# Substitutions in a minibinder against adenosine kinase

The target is adenosine kinase from Thermodesulfobacteriota.

Target sequence: MQIFVSGSLAYDRIMSFPGKFSDHILPDKIHILNVCFMVDGLDERFGGTAGNIAYSLNLLEEKPVILACAGKDFDSYEKWLRQQGLSLKGVRQVDTEHTAGAYITTDKSDNQITGFNPGAMKHPSQFDFSRVPPDDALAIVAPGNLQDMQEYPRAYRDLHIPYIFDPGQSLPAFNGEQLKDMITGARILVSNDYELEMIMKATGETKAQLLERAEVIITTLGEKGSLITERNGRTTQVPAARIARCVDPTGAGDAYRSGLIKGLAMGWELPRAALVASTCASFAVEYLGTQEHSFSLDEFWARFEENYGKPA

Starting binder sequence: SEEEENERYFIELAIMAFVFRLNGFSLKEIIEIFEDNLGRLFPQRLKVQEEFIEELKELLEEFQ

Modelled complex:
């Protein structure tokens, strides 16, 4: 099965500022921006929705095609992805831009400021689907380039490729008519409960009306697992996998989507595919960062069995 | 009030610019980053962001 993962490739660059932001930044003192300060500890991690989803899919022994853009500073991320065995054939290089980046700094008072440079992400990835095998593909549209998020659902509908629509943090960028178009024809609309409320408000539609557009809605509920809602109103609650310690929940959502895709690729029914999703998320939260976890398939299925009984 | 929200947002923009400086971005690059975000995600805050960008450009001319 060919898996397409559209979204973002981004660096997460994390540092500590050894003072208080409030001591250096005032509305009438913007000239301080020319002062060079020493910062402590630069921690660079690989991130972005498509990168994170593809990373976990690769651990699950799937071969996704990443649909995203990369900038002129992509060499270290490229080396990482190739070392993992991931293809870059769907990654468009935009040499005039930096790769997208979240720049996260914490001051002495634990105030955290995140600046985001969209960089190459502001360009569409422009993938050519003319060589896609009919009837053997699955896609996810995750937060990334806004044109990709609008146009790839249309392309997947035209090509009869089932897709998961995952609007996530990009929700505020779209009006209700745009959201309706992107959701229409989706196999699955996936969001957390807060995001689903935002979708209903922006579209003016109830959950039942949204299910006239998407076949299924999956609502993630954190440690309470997830809820599957079908067009007939049937709901199925799926329990989360138990973990000994949550170190960093940041990548749990992307890992969940990877496990969900894996279960669907194995031809499993959706409730069981959601158990695979929850198992994958349980590995991601045990490590600091979104691409720091690792497992063999034997380790993966052992945790699945421990939580849910033997796989089929 | 709207005036209090605009002032708070202006300060948040200044802190974000400062964070980019700490990460080695030039003032010119920071202006480009803010311009790239202008009108794409937050149209309700466009006027405050335009004012902030103009102040950054004035600062750039003073030291460039």
């Amino acid at each position: 099965m060919q898996i397409f993962v559209s979204g973002s490739l981004a660096y997460d660059r994390i540092m500590s500022f050894p003072g208080k932001f409030s001591d250096h930044i005032l509305p009438d003192k913007i000239h301080i921006l020319n002062v060079c300060f020493m910062v402590d500890g630069l921690d660079e991690r690989f991130g972005g929705t498509a990168g994170n989803i593809a990373y976990s899919l690769n651990l699950l022994e799937e071969k996704p095609v990443i649909l995203a853009c990369a900038g002129k500073d992509f060499d270290s991320y490229e080396k990482w992805l190739r070392q993992q065995g991931l293809s870059l054939k769907g990654v468009r290089q935009v040499d005039t831009e930096h790769t997208a980046g979240a720049y996260i700094t914490t001051d002495k008072s634990d105030n955290q400021i995140t600046g985001f440079n969209p960089g190459a992400m502001k360009h569409p990835s422009q993938f050519d689907f003319s060589r896609v095998p009919p009837d053997d593909a699955l896609a996810i549209v995750a937060p990334g380039n806004l044109q990709d998020m609008q146009e790839y659902p249309r392309a997947y509908r035209d090509l009869h490729i089932p897709y998961i629509f995952d609007p996530g943090q990009s929700l505020p960028a779209f009006n209700g008519e745009q959201l309706k178009d992107m959701i229409t024809g989706a196999r699955i609309l996936v969001s957390n409960d807060y995001e689903l409320e935002m979708i209903m408000k922006a579209t003016g539609e109830t959950k039942a009306q949204l299910l006239e557009r998407a076949e299924v809605i999956i609502t993630t509920l954190g440690e309470k697992g997830s809820l599957i809602t079908e067009r007939n109103g049937r709901t199925t609650q799926v329990p989360a996998a138990r973990i000994a310690r949550c170190v960093d929940p940041t990548g749990a959502g992307d890992a969940y989507r990877s496990g969900l895709i894996k279960g669907l690729a194995m031809g499993w029914e959706l409730p069981r595919a959601a158990l695979v999703a929850s198992t994958c998320a349980s590995f991601a939260v045990e490590y600091l960062g979104t691409q720091e976890h690792s497992f063999s398939l034997d380790e993966f299925w052992a945790r699945f069995e421990e939580n849910y009984g033997k796989p089929a | 009030s709207e005036e209090e929200e605009n002032e708070r947002y202006f300060i948040e923009l200044a802190i974000m610019a400062f964070v980019f400086r700490l990460n080695g971005f030039s003032l010119k690059e920071i202006i480009e980053i803010f311009e790239d975000n202008l009108g794409r995600l937050f149209p309700q805050r466009l006027k405050v962001q335009e004012e902030f960008i103009e102040e950054l450009k004035e600062l750039l001319e003073e030291f460039q």

All structures and effects on binding described here are computational predictions, not measurements.

## 1. F20K

Binder F20 lies in helix 1 and has no assignable contacts, because the starting design cannot be placed reliably on the target. F20K is predicted to weaken binding. The variant cannot be placed either, so contacts do not explain the cost of exchanging an aromatic ring for a charge. F20 is retained.

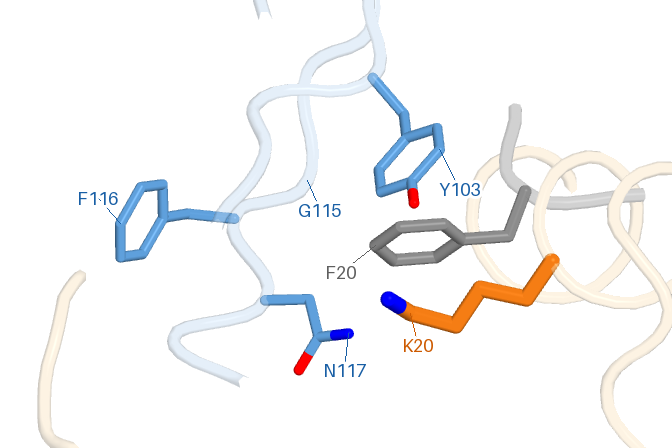
Binder substitution F20K, with the old side chain in gray, the new one in orange and target Y103, G115, F116 and N117 in blue. These views use one predicted model apiece and draw its polar contacts as dashes; some don't hold up in repeat predictions, and the text doesn't count them.

## 2. F25Y

Binder F25, in the loop after helix 1, likewise has no defined partners. F25Y adds a hydroxyl to its ring and impairs predicted binding. The binding mode stays uncertain, leaving the cause open, and the substitution is dropped.

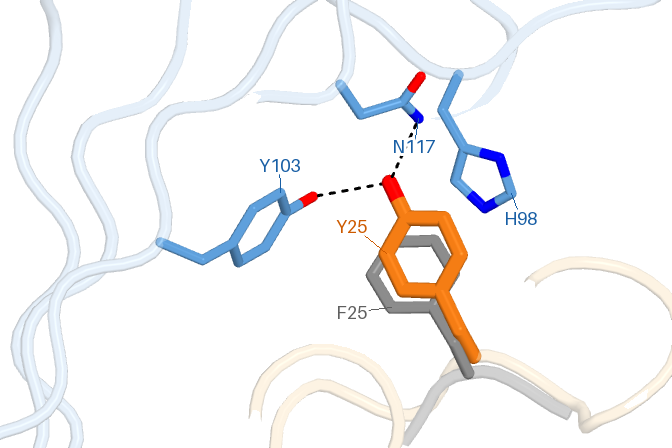
F25Y, shown with target H98, Y103 and N117.

## 3. E7Y

Binder E7 is an acidic residue early in helix 1, with unknown contacts. Following E7Y, the binder is expected to bind about as strongly as before. The added ring brings no dependable pose, and the starting design remains the best so far.

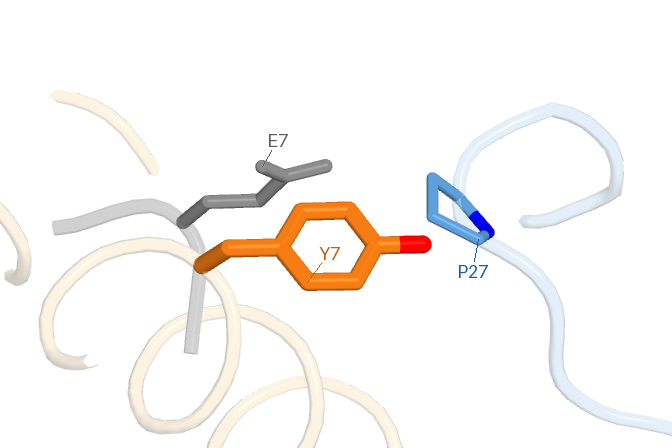
E7Y, shown with target P27.

## 4. N23V+F25K

Binder N23 ends helix 1 and F25 follows in the loop, neither with established partners. The computed call for N23V+F25K is that binding is down. With no settled pose, the loss cannot be traced to the removed amide, the lost ring or the new charge. Neither substitution is kept.

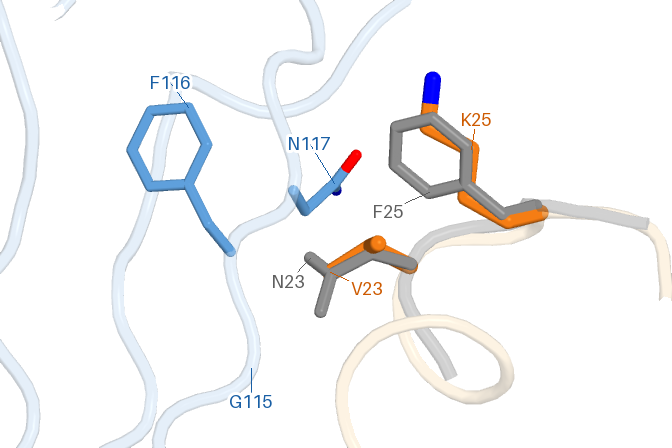
N23V+F25K, with the earlier binder superposed on the variant's pose and target G115, F116 and N117 drawn.

## 5. I33K+L59F

Binder I33 in helix 2 and L59 in helix 3 are aliphatic residues whose contacts are unresolved. With I33K+L59F, predicted binding goes down. The complex remains ill defined, so the effects of a charge at one site and extra bulk at the other cannot be separated. Both are discarded.

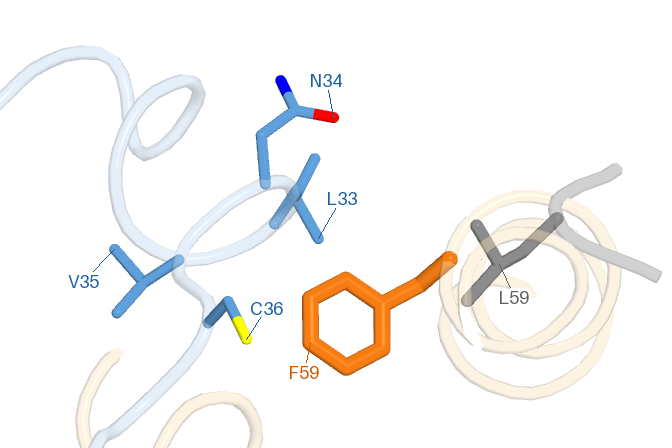
L59F, with the earlier binder superposed on the variant's pose and target L33, N34, V35 and C36 drawn.

## 6. I11N+N37W

Binder I11 in helix 1 and N37 in helix 2 also lack assignable contacts. I11N+N37W weakens modelled binding to the target. The pair makes one site polar and the other large and aromatic, but no trustworthy structure shows which matters. The starting design stays in place.

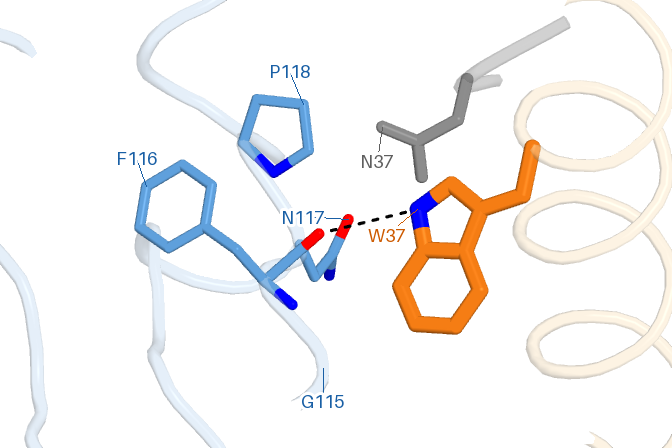
N37W, shown with target G115, F116, N117 and P118.

## 7. G39V+R40Y

Binder G39 and R40 are neighbors in helix 2, with no defined partners in the starting design. G39V+R40Y merits attention because it greatly improves predicted binding. The binder now adopts a well-defined pose, in which V39 and Y40 both rest against target L146 and A173.

These target side chains are nonpolar and plausibly suit a valine and an aromatic ring better than a glycine and a charged arginine. Replacing the flexible glycine may also steady the helix. Neither substitution can be credited alone, and both are carried forward in the best design so far.

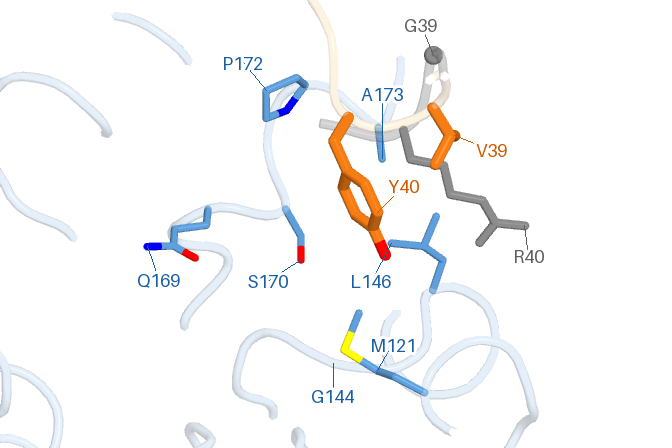
G39V+R40Y, with the earlier binder superposed on the variant's pose and target M121, L146, P172 and A173 among the residues drawn.

## 8. R21P+I33L

Binder R21 in helix 1 lies against target L33 and hydrogen bonds to its backbone, while binder I33 contacts target N117. Following R21P+I33L, the binder is predicted to bind far more weakly than the best design so far, and its placement becomes uncertain.

Proline cannot supply arginine's hydrogen bond and tends to disrupt helices. Leucine branches differently from isoleucine and may fit less well against target N117. Either could be responsible, and neither is kept.

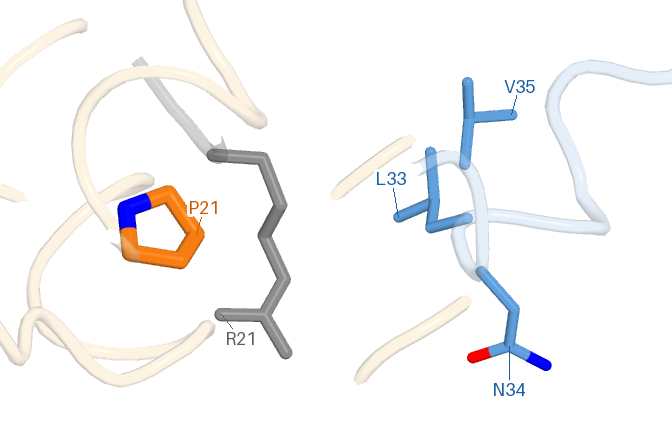
R21P, shown with target L33, N34 and V35.

## 9. N23G

Binder N23 sits against target M15 and Y103. For N23G, the prediction is that binding is sharply down. No reliable pose remains. Glycine removes the side chain that meets these two strand residues and may also loosen the end of helix 1. N23 is retained.

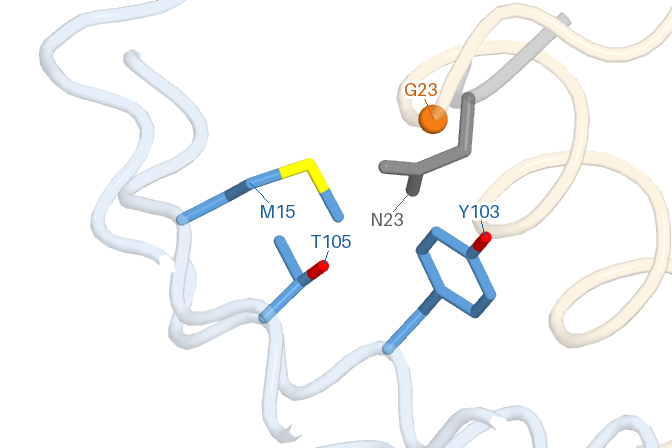
N23G, shown with target M15, Y103 and T105.

## 10. V19Y

Binder V19 in helix 1 nestles among target F21, Y103 and T105. With V19Y, computed binding falls steeply, and the binder no longer has a clear position on the target. A site that accommodates a compact valine probably lacks room for a tyrosine ring. V19 stays.

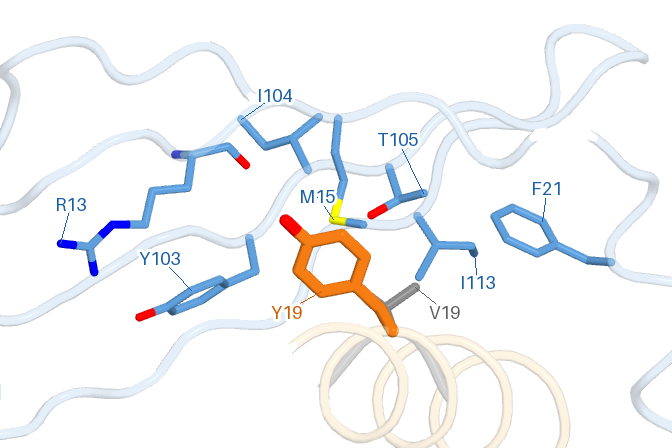
V19Y, with the variant superposed on the earlier pose and target M15, F21, Y103, T105 and I113 among the residues drawn.

## 11. F18I

Binder F18 in helix 1 contacts a hydrophobic cluster of target F17, F21, I25, L33 and F37. F18I strengthens predicted binding to the target. The smaller I18 touches target I32 instead, and binder M16 gains contacts with target T114 and G115. Binder A17 loses contact with target L33, binder V19 parts from target Y103, and binder R21 gives up its hydrogen bond to the target L33 backbone.

Less bulk may let helix 1 settle toward the target strand bearing T114 and G115, although the contacts alone do not show why this exchange is favorable. F18I joins the best design so far.

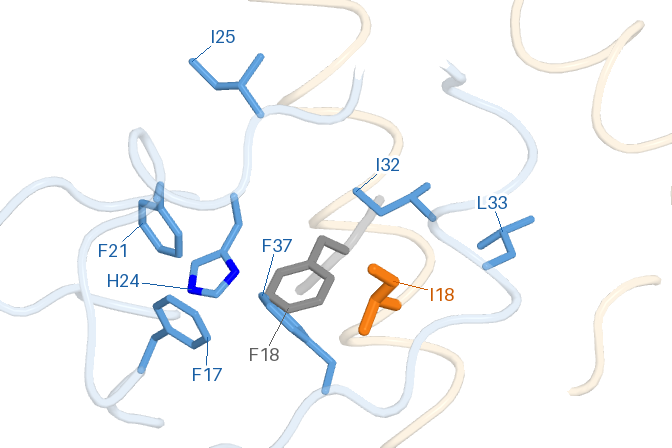
F18I, shown with target F17, F21, H24, I25, I32, L33 and F37.

## 12. I18F+E55L

Binder I18 contacts target I32, and binder E55 in helix 3 only grazes target K29 and I30. I18F+E55L does not appreciably move predicted binding. The restored F18 lies against target F37, while L55 just brushes target I30.

Given variant 11, the reversion might be expected to carry a cost. E55L may offset it, or the preference for isoleucine may depend on context; the paired change cannot distinguish these. The best design so far keeps I18 and E55.

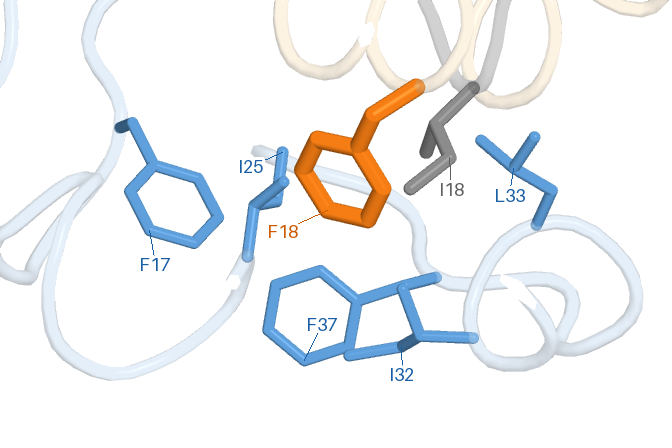
I18F, shown with target F17, I25, I32, L33 and F37.

## 13. F25W+Y40F

Binder F25 rests on target H98 and Y103, and binder Y40 on target L146 and A173. Following F25W+Y40F, the binder is expected to bind much more weakly, and its pose is no longer dependable.

Both sites stay aromatic, so a ring alone appears insufficient at one or both. Tryptophan may be too large for the loop site, or the tyrosine hydroxyl may matter, though no hydrogen bond to the target is seen for it. Neither substitution is adopted.

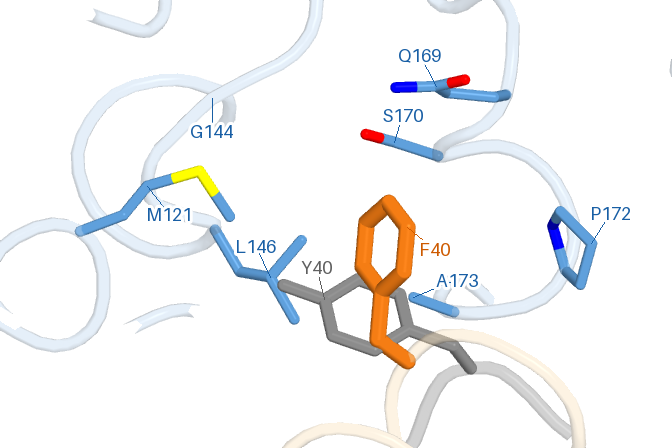
Y40F, shown with target M121, G144, L146, Q169, S170, P172 and A173.

## 14. N37S

Binder N37 hydrogen bonds to the backbone of target F116. The computed call for N37S is that binding is essentially flat. The shorter S37 only skims target F116 and P118. Binder Y40 trades its contact with target A173 for one with M121, and binder F20 loses contact with target F116.

The hydrogen bond seems dispensable, perhaps because it gains little over bonding to water or because the repacking compensates. The best design so far is unchanged.

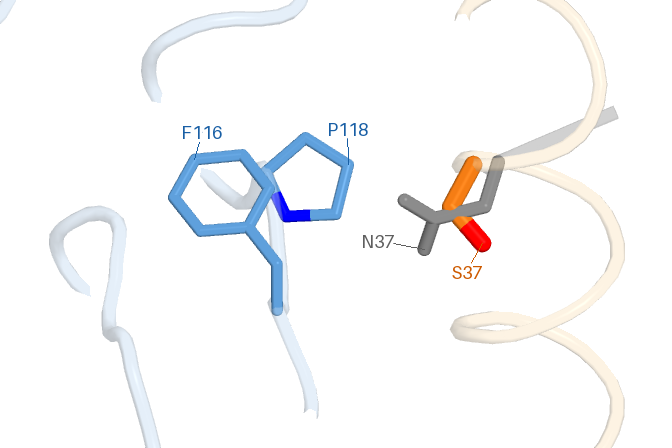
N37S, shown with target F116 and P118.

## 15. F25M+I33L

Binder F25 contacts target H98 and Y103, while binder I33 meets target N117. With F25M+I33L, predicted binding drops sharply, and the complex loses its defined arrangement.

A flexible methionine may substitute poorly for a flat ring against two aromatic side chains. However, I33L also appears in variant 8, which fares similarly, so it is an equally reasonable suspect. Neither variant isolates it, and this pair is set aside.

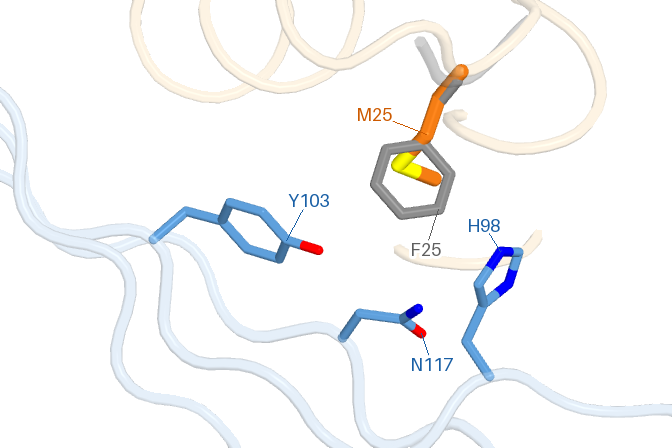
F25M, with the variant superposed on the earlier pose and target H98, Y103 and N117 drawn.

## 16. N37S+L46R

Binder N37 forms its hydrogen bond to the target F116 backbone, whereas binder L46 in helix 3 has no persistent target contact. N37S+L46R is predicted to strengthen binding. S37 lightly touches target F116 and P118, and R46 just reaches target P172. Binder Y40 gains target P118 and M121 while losing A173, and binder F20 loses target F116.

Because N37S alone is neutral in variant 14, the gain points to L46R, at least alongside S37. Its marginal contact explains little; arginine may simply suit a probably exposed position better than leucine does. Both substitutions are carried forward.

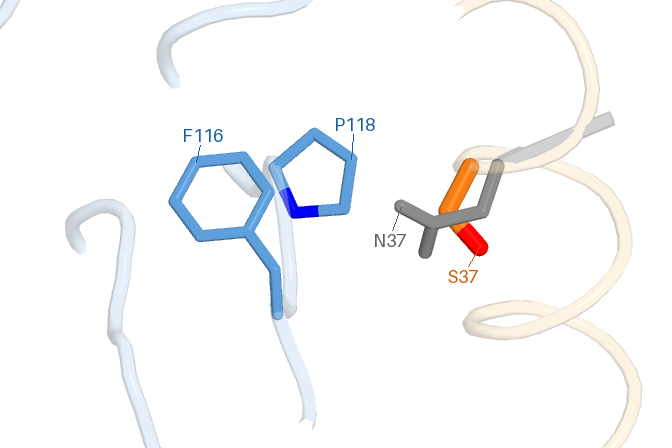
N37S within N37S+L46R, shown with target F116 and P118.

## 17. I33Q

Binder I33 lies against target N117 in the best design so far. I33Q merits attention because it severely impairs predicted binding. Q33 still contacts target N117, so a lost partner does not account for the result.

Isoleucine may provide a nonpolar shape that fits this surface or supports the binder's own fold, whereas a partly buried glutamine must shed water. This reading is compatible with the losses in the paired variants carrying lysine or leucine here. I33 is retained.

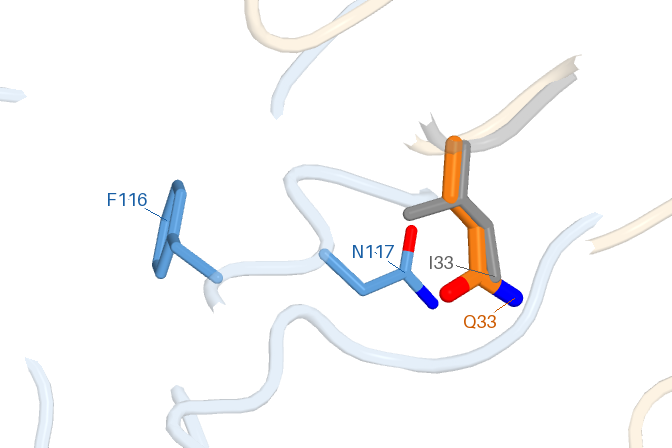
I33Q, shown with target F116 and N117.

## Final design

The best design overall is variant 16, which carries F18I+N37S+G39V+R40Y+L46R. It has a confidently modelled interface and is predicted to bind far more strongly than the starting design.

Final binder sequence: SEEEENERYFIELAIMAIVFRLNGFSLKEIIEIFEDSLVYLFPQRRKVQEEFIEELKELLEEFQ

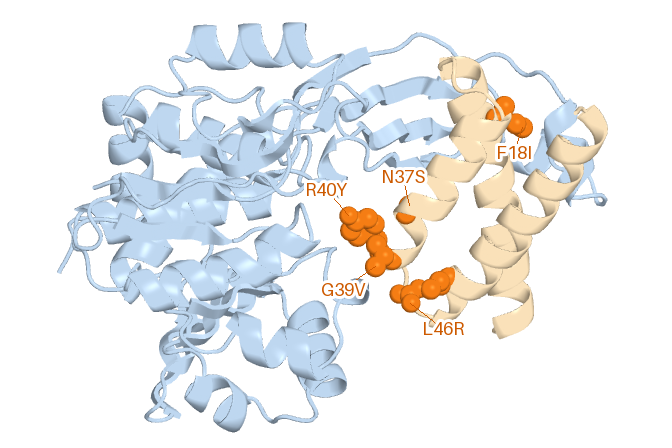
The whole final complex, with the target in pale blue, the binder in pale orange and side chains that differ from the start as orange spheres.

## What the target wants from a binder

The predictions favor a largely hydrophobic helix 1. In the final model, binder I15 contacts target F21, I25 and I113, and binder M16 lies along target I113, T114 and G115. Compact branched side chains suit the middle of this helix: binder I18 now meets target L33 and F37, and binder V19 meets target M15 and T105. Binder F20, N23 and F25 gather around target Y103, and every variant that alters one of them lowers predicted binding.

On helix 2, the predictions favor isoleucine at position 33, against target N117, and the V39 and Y40 pair that brings the largest gain. Both members of the pair contact target L146, with valine also reaching target A173 and tyrosine target P118 and M121. Binder D36 forms a salt bridge with target K122, binder F42 contacts target P172 and M198, and binder L56 and L59 cover target L33, although no variant isolates their contributions. At the periphery, arginine is preferred to leucine at binder position 46 alongside S37.

The predictions most clearly disfavor a bulky tyrosine at binder position 19, lysine at 20, glycine at 23, tyrosine at 25 and glutamine at 33. Proline within helix 1 and the seemingly conservative I33L, F25W, F25M and Y40F also warrant caution, though the evidence against them comes only from paired substitutions.